The target is N-(5'-phosphoribosyl)anthranilate isomerase from Sinorhizobium fredii, an enzyme of tryptophan biosynthesis.

Target sequence: MKMDVKICGLKTAEAVEHAVSLGASHTGFIFFPKSPRNIEPDDAGRLAERIRGRAKIVAVTVDADNDDLDEIVSALKPDILQLHGGEDPERVLTVKAIYGLPVMKALSIREASDLDRIDPYLGIVDRFLFDAKPPAGSELPGGNGVSFDWRLLDALDGSVDYMLSGGLNAENIGEALALTGARAVDTSSGVESAPGVKDLKLMDAFFDAVRRAEAVRPRSGSKT

Starting binder, a 65-residue minibinder: RRSRFTREERRAMAAKFGAVTREEMLAAIERMGALWEAQKGKLSEEVLQKAADPFIEFLNDNLAL

The site is mostly helical. It includes target D42, an acidic stretch from D65 to A75, a more hydrophobic stretch from E90 to G100, and the loop from L122 to I124. All structures and outcomes here are computed predictions, not measurements.

Mutations always refer to the binder. Each variant is made from, and compared with, the best design so far, called the working design.

## Variant 1: K42R

Q: Binder K42 sits in a loop, its contacts unknown because the starting design cannot be placed reliably on the target. Does K42R compromise binding?

A: No, it is a slight predicted improvement. R42 hydrogen-bonds to the backbone of target L122, perhaps because arginine offers more reach and more donors than lysine. K42R is carried forward.

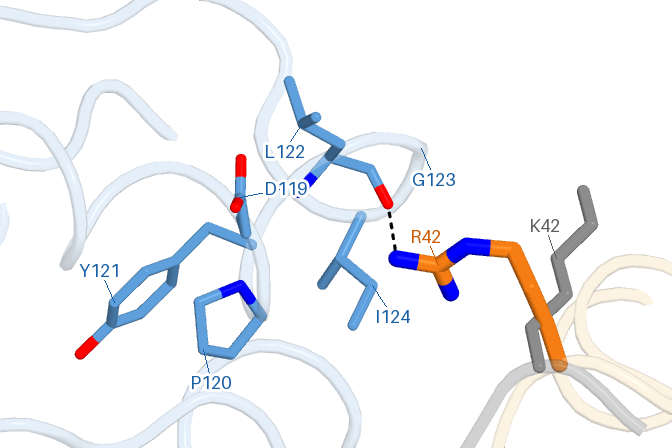
K42R near target D119 to I124, with the old side chain gray, the new one orange and target residues blue. Each close-up shows one of several predicted models, with close polar atoms joined by dashes; the description keeps to bonds found in a majority of the models.

## Variant 2: L43Y

Q: Binder loop residue L43 grazes target L93 and I124. Imagine the working design changed only by L43Y. How would its affinity compare?

A: Predicted affinity is lower, so L43 stays. The variant has no reliable placement, but a larger, more polar ring may fit poorly beside these aliphatic target residues.

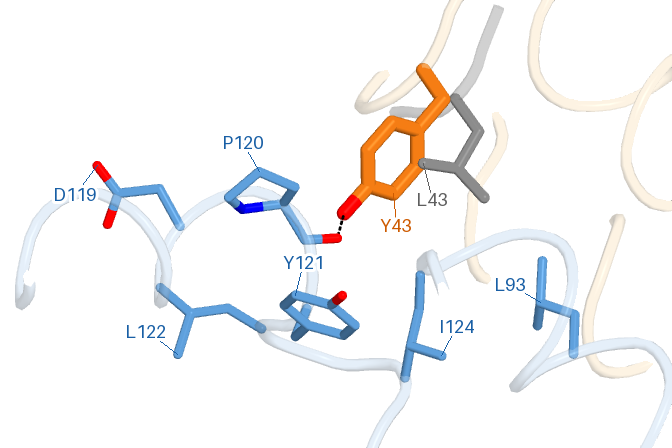
L43Y with target L93, L122 and I124.

## Variant 3: R2N+F5K+R42L

Q: In the binder's loops, R2 brushes target D65 and D67, F5 rests on target D67, and R42 bonds to the target's L122 backbone. What happens to binding when the binder carries R2N+F5K+R42L?

A: Predicted binding stays about level, and the working design is retained. The binding geometry becomes uncertain, so contacts cannot explain the tie.

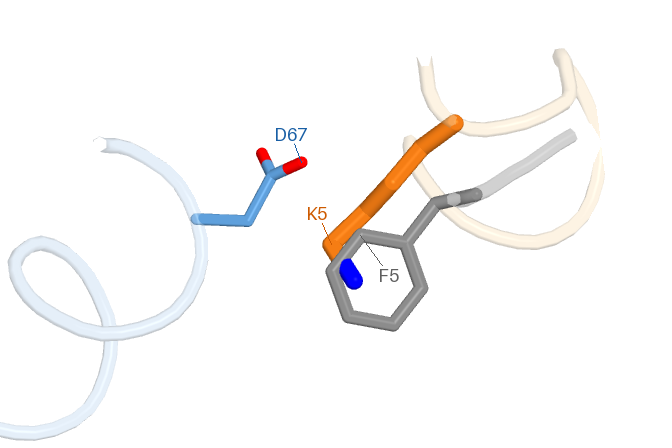
F5K near target D67, with the earlier binder overlaid on the variant.

## Variant 4: R31I

Q: Binder R31, in helix 2, hydrogen-bonds to the backbone of target A97 and I98 and lies against A97 and G100. What happens to binding in the R31I variant?

A: It is predicted to go down, and R31 stays. No dependable complex emerges. Carbonyls exposed at the end of a target helix suit a positively charged donor, a role that isoleucine cannot fill, which probably explains the loss.

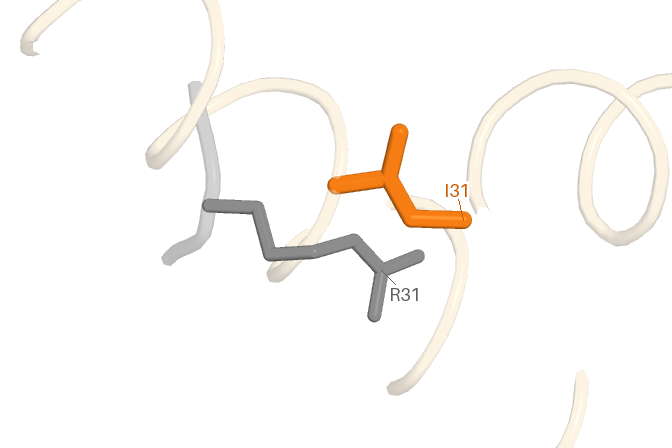
R31I in an overlay of the two binders, with no target residue near enough to draw.

## Variant 5: R4H+A51Y+F55W

Q: Binder loop residue R4 salt-bridges target D68 and bonds through its backbone to D67. In helix 3, A51 contacts target E90, L93 and T94, while F55 covers target A97 and I98. True or false: R4H+A51Y+F55W would favor binding.

A: False; it is predicted to disfavor binding and is set aside. Its placement is unresolved. Tyrosine may crowd alanine's small space, and histidine may forfeit the salt bridge, but the effects cannot be separated.

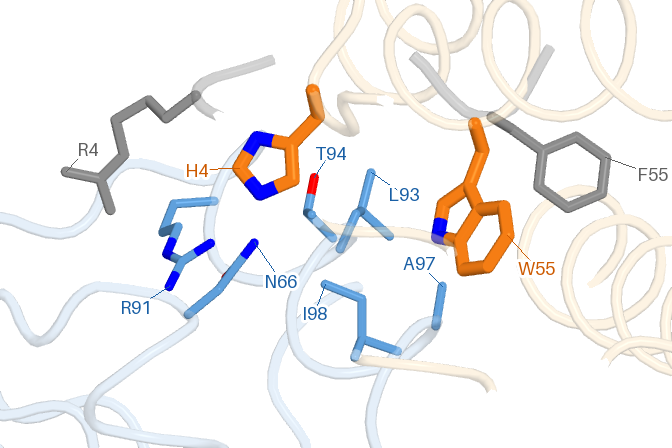
R4H and F55W in an overlay of the binders, with target N66, T94, A97 and I98.

## Variant 6: F17Y+K50A+F58W

Q: Binder F17, in helix 1, touches target D42, S74 and A75. In helix 3, K50 meets target E90 and F58 meets target I98. Does F17Y+K50A+F58W compromise binding?

A: No, it is a large predicted improvement, and all three mutations join the working design. Y17 hydrogen-bonds to target D42 while still touching S74 and A75. W58 keeps target I98, reaches N66 and hydrogen-bonds to D70. A50 still meets target E90, though binder R10 loses its salt bridge to target D70. Both new rings plausibly help by adding a donor beside a carboxylate while preserving packing, but neither is tested alone.

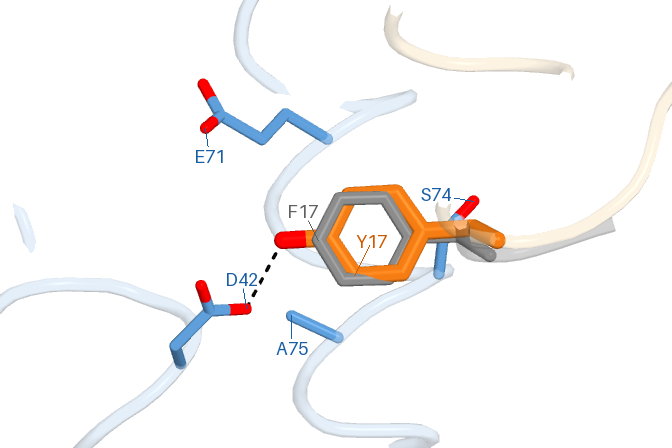
F17Y with target D42, E71, S74 and A75.

## Variant 7: Q39N+A50K+P54G

Q: Binder Q39, in helix 2, contacts target L93 and I124 and bonds to the G123 backbone. In helix 3, A50 touches target E90, and the P54 backbone bonds to target N66. Imagine Q39N+A50K+P54G. How would affinity compare?

A: Predicted affinity is comparable, and nothing is carried forward. The shorter N39 loses the hydrogen bond and only skims its neighbors, and binder M13 leaves target D70. K50 and G54 preserve the earlier contacts, which may account for the tolerance.

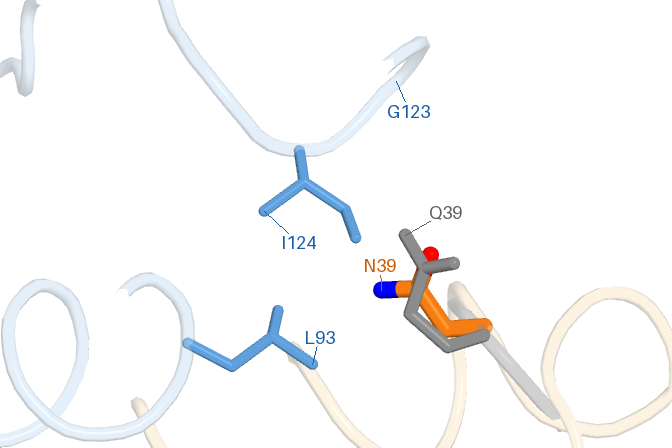
Q39N with target L93, G123 and I124.

## Variant 8: F5Y+M13R+Q39V

Q: Binder F5 contacts target D67, M13 in helix 1 lies against target D70 and E71, and Q39 meets target L93, G123 and I124. What happens to binding when the binder carries F5Y+M13R+Q39V?

A: Predicted binding deteriorates sharply, and the variant is dropped. With no trustworthy complex, the cause is unclear. Arginine might be expected to suit the acids near binder position 13, but any such benefit fails to rescue this combination.

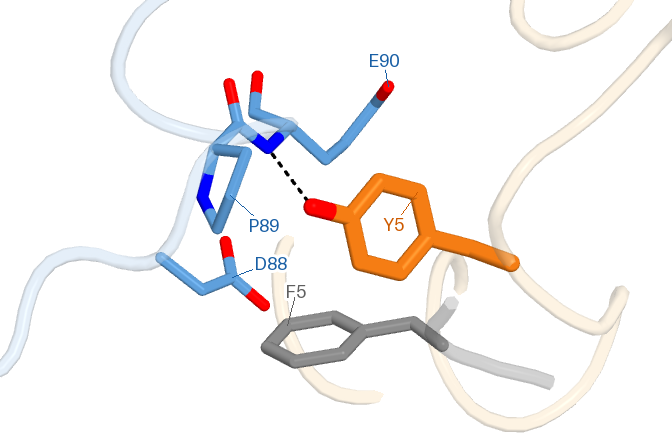
F5Y in an overlay of the binders, with target D88, P89 and E90.

## Variant 9: R2Y+R31S+F55Q

Q: Binder R2 has no consistent partner here, while R31 and F55 both engage target A97 and I98. What happens to binding in the R2Y+R31S+F55Q variant?

A: It is predicted to fall steeply, so the working design stands. The new contacts are uncertain. Serine is probably too short to replace arginine's hydrogen bonds, and glutamine may remove hydrophobic cover from the same patch.

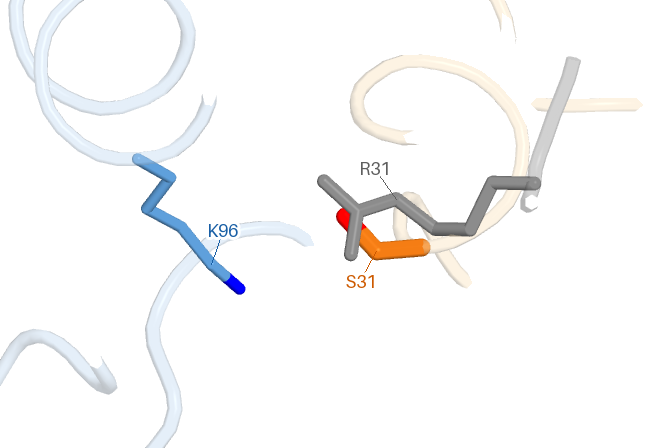
R31S near target K96, with the binders superimposed.

## Variant 10: M13Y+Y17R+L35W

Q: Binder M13 touches target D70 and E71, Y17 engages target D42, S74 and A75, and L35 in helix 2 nestles against target L93, K96 and A97. True or false: M13Y+Y17R+L35W would favor binding.

A: False; it is predicted to disfavor binding strongly and is discarded. No clear placement remains. Bulky rings at binder positions 13 and 35 could hold the helices off the target, while R17 gives up aromatic packing.

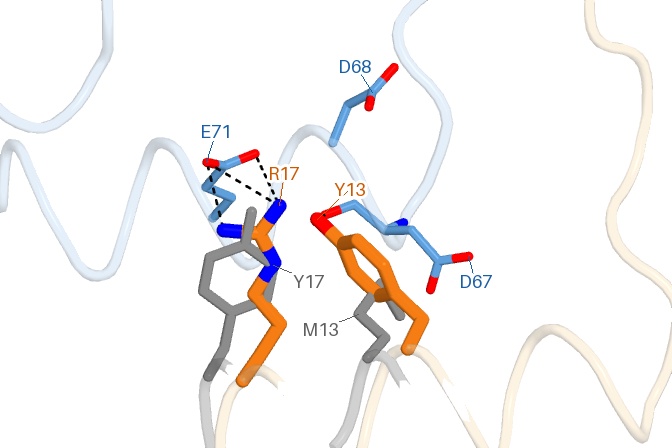
Y17R and M13Y in an overlay of the binders, with target D67, D68 and E71.

## Variant 11: R2N+A28L+L35V

Q: Binder R2 lacks a regular partner. In helix 2, A28 grazes target A97 and I98, and L35 sits against target L93, K96 and A97. Does R2N+A28L+L35V compromise binding?

A: Yes, predicted binding suffers greatly, and the variant is dropped. Its geometry is unresolved. L28 may need more room than exists, while V35 may fall short of the target and suit a helix less well.

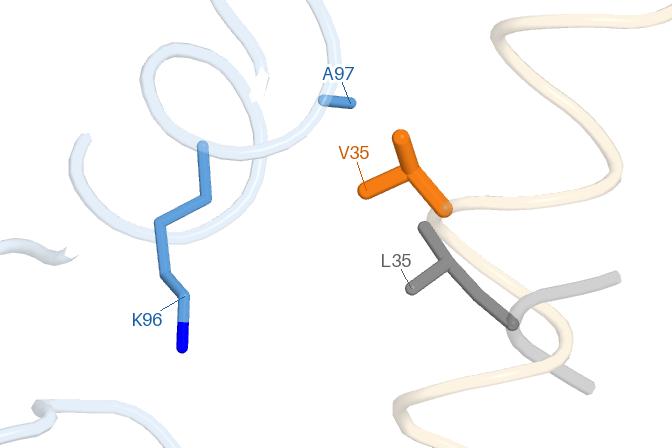
L35V near target K96 and A97, with the binders superimposed.

## Variant 12: P54G

Q: The backbone of binder P54 hydrogen-bonds to target N66. Imagine P54G on its own. How would affinity compare?

A: Predicted affinity is roughly unchanged, and P54 stays. G54 makes the same bond, which apparently needs no proline ring. Elsewhere, binder R1 gains salt bridges to target D68 and E71, R2 approaches the like-charged target K34, and M13 leaves target D70.

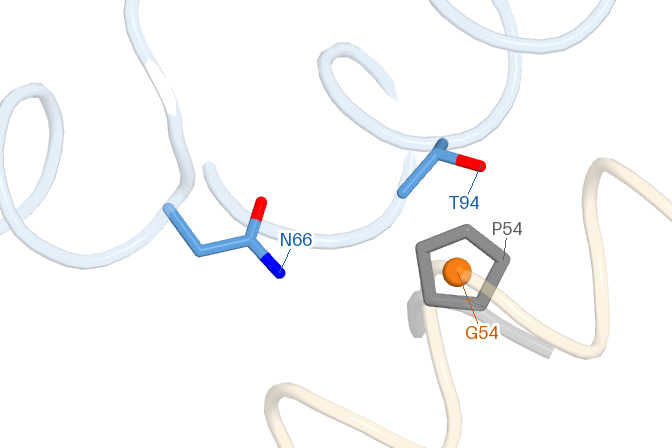
P54G with target N66 and T94.

## Variant 13: F5R+P54G

Q: Binder F5 meets target D67 through packing and a backbone hydrogen bond, and P54 bonds to target N66. What happens to binding when the binder carries F5R+P54G?

A: Predicted binding stays level, so neither mutation is kept. R5 retains those D67 contacts, adds a bond to that residue's backbone and salt-bridges target D68 and E71. However, G54 only brushes target N66 and T94, binder L35 and Q39 leave target L93, and M13 leaves target D70. The gains and losses may cancel.

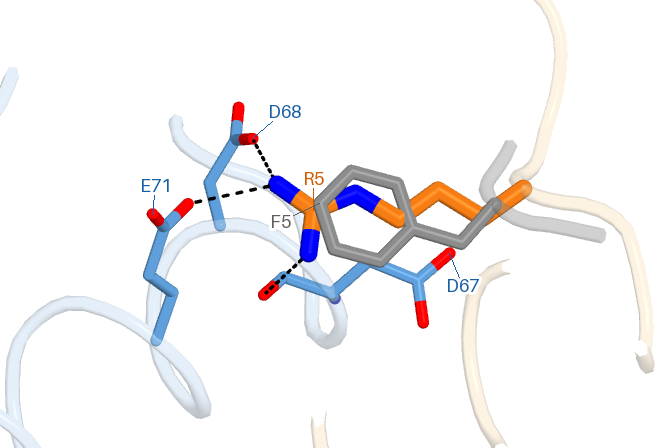
F5R with target D67, D68 and E71.

## Variant 14: S3R+F55L

Q: Binder loop residue S3 makes no lasting contact, and F55 covers target A97 and I98. What happens to binding in the S3R+F55L variant?

A: It is predicted to go up slightly, and both mutations are carried forward. R3 also lacks a partner, and L55 only skims target T94 and I98. The benefit may be indirect: binder R4 gains a salt bridge to target D67, and P54 settles against target T94.

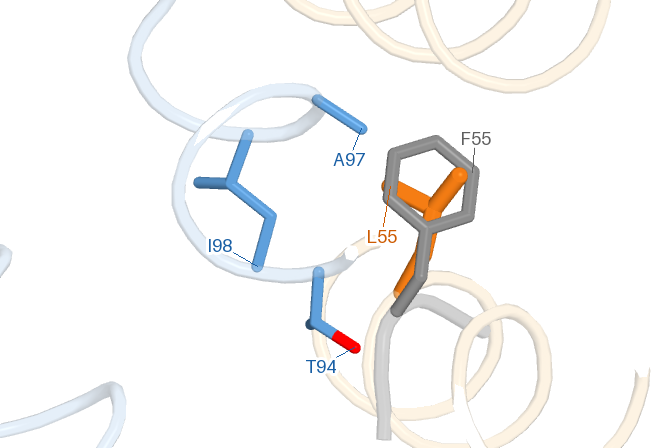
F55L with target T94, A97 and I98.

## Variant 15: R3Q+R42P

Q: Binder R3 has no fixed partner, and R42 now touches target L122 only lightly. True or false: R3Q+R42P would favor binding.

A: False; predicted binding is far weaker, so both arginines stay. Neither new residue holds a contact. Target D67 trades its salt bridge with binder R4 for one with R10, and binder L43 meets target I124. These shifts hardly explain so large a drop. Proline may distort the loop, or losing positive charge may reduce attraction to the acidic site.

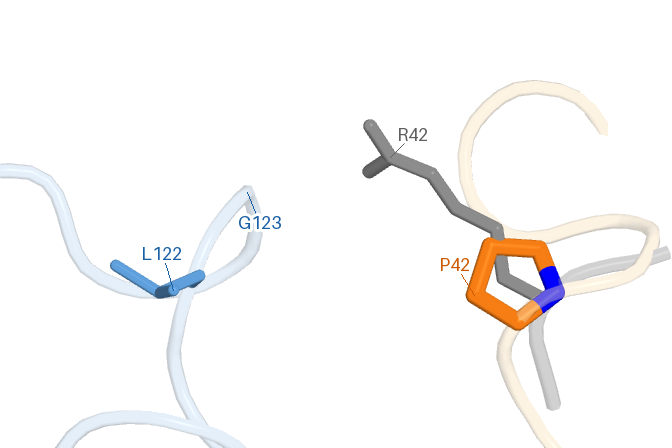
R42P with target L122 and G123.

## Variant 16: R2K+A50H+W58L

Q: Binder R2 now salt-bridges target D68, A50 touches target E90, and W58 bonds to target D70 while resting on I98. Does R2K+A50H+W58L compromise binding?

A: Yes, the predicted loss is large, and the variant is set aside. It has no reliable placement. Leucine lacks tryptophan's hydrogen-bond donor and broad face, a plausible cause, although the other mutations may contribute.

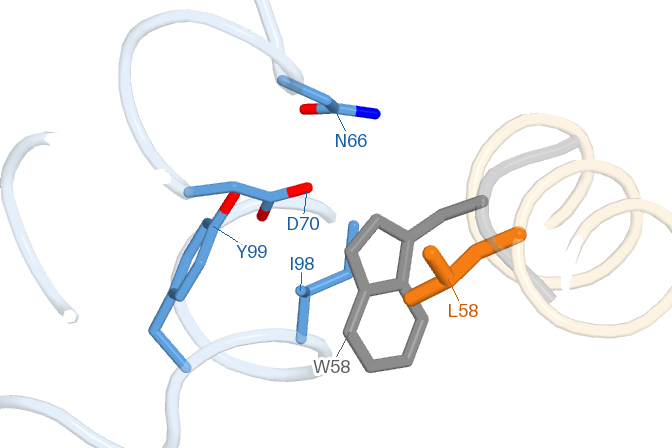
W58L with target N66, D70, I98 and Y99.

## Variant 17: F5R+Y17F+N60E

Q: Binder F5 contacts target D67, Y17 bonds to target D42 and touches S74 and A75, and N60 in helix 3 has no regular partner. Imagine F5R+Y17F+N60E. How would affinity compare?

A: Predicted affinity is lower, and the working design stands. R5 again salt-bridges target D68 and E71, but binder R4 loses its bridge to target D67. F17 keeps the packing without the hydrogen bond. The missing hydroxyl is a reasonable suspect, though E60, while making no steady contact, adds negative charge that may also hurt.

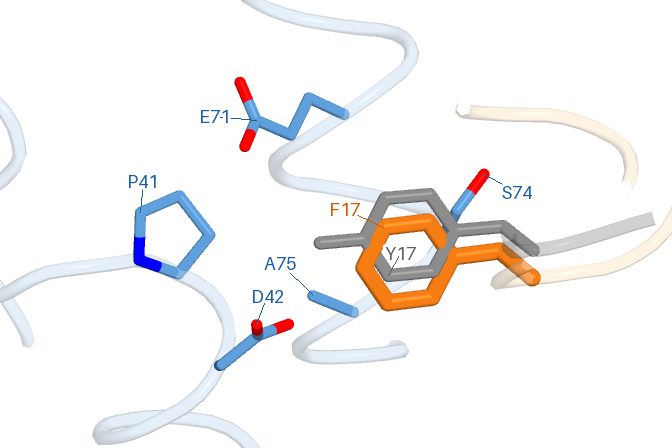
Y17F with target D42, S74 and A75.

## Variant 18: R4Y

Q: Binder R4 lies against target D65 and salt-bridges D67. What happens to binding when the binder carries R4Y?

A: Predicted binding deteriorates, so R4 stays. Y4 still touches target D65, but the salt bridge disappears, as does binder F5's backbone bond to target D67. New contacts from binder R2 and F5 to target E71, and from R10 to target D67, apparently do not compensate. Positive charge seems to matter here.

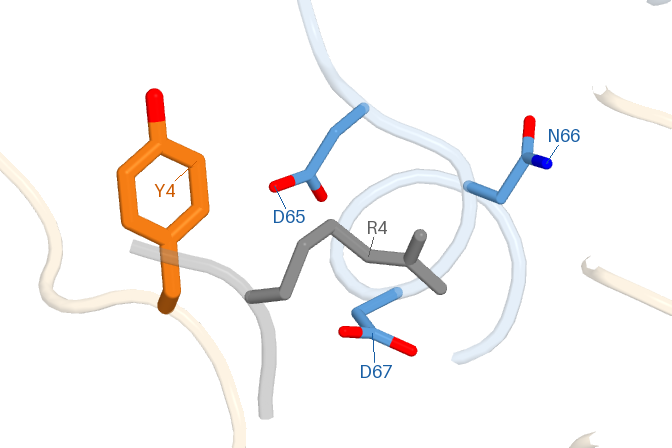
R4Y with target D65, N66 and D67.

## The resulting design

Variant 14 ranks best overall, with predicted binding far better than that of the starting binder. It carries S3R+F17Y+K42R+K50A+F55L+F58W.

Final sequence: RRRRFTREERRAMAAKYGAVTREEMLAAIERMGALWEAQKGRLSEEVLQAAADPLIEWLNDNLAL

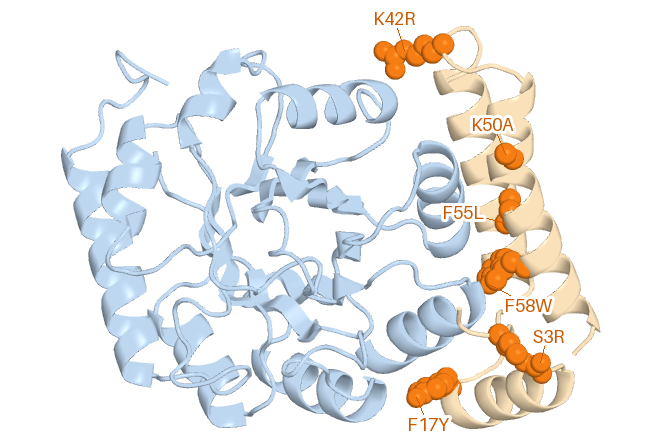
The whole final complex, with the target pale blue, the binder pale orange and side chains that differ from the start as orange spheres.

## What this target wants

The predictions favor aromatic hydrogen-bond donors beside the target's acids: binder Y17 for target D42, and binder W58 for target D70 and the neighboring I98. This evidence comes from combined mutations. Single mutations support arginine at binder position 4, facing the acids around target D67, at position 31, facing the backbone of target A97 and I98, and more modestly at position 42, near target L122.

Along the target's L93 to I98 surface, the predictions favor a close aliphatic fit, with leucine at binder position 35 and alanine at 28 and 51, though these are tested only in combinations. Binder position 54 tolerates glycine, and 55 accepts leucine.

On the binder, the predictions argue against tyrosine at 4 or 43 and isoleucine at 31. More tentatively, they disfavor proline at 42, extra bulk at 13, 28 or 51, resizing L35, and removing the donors at 17 or 58.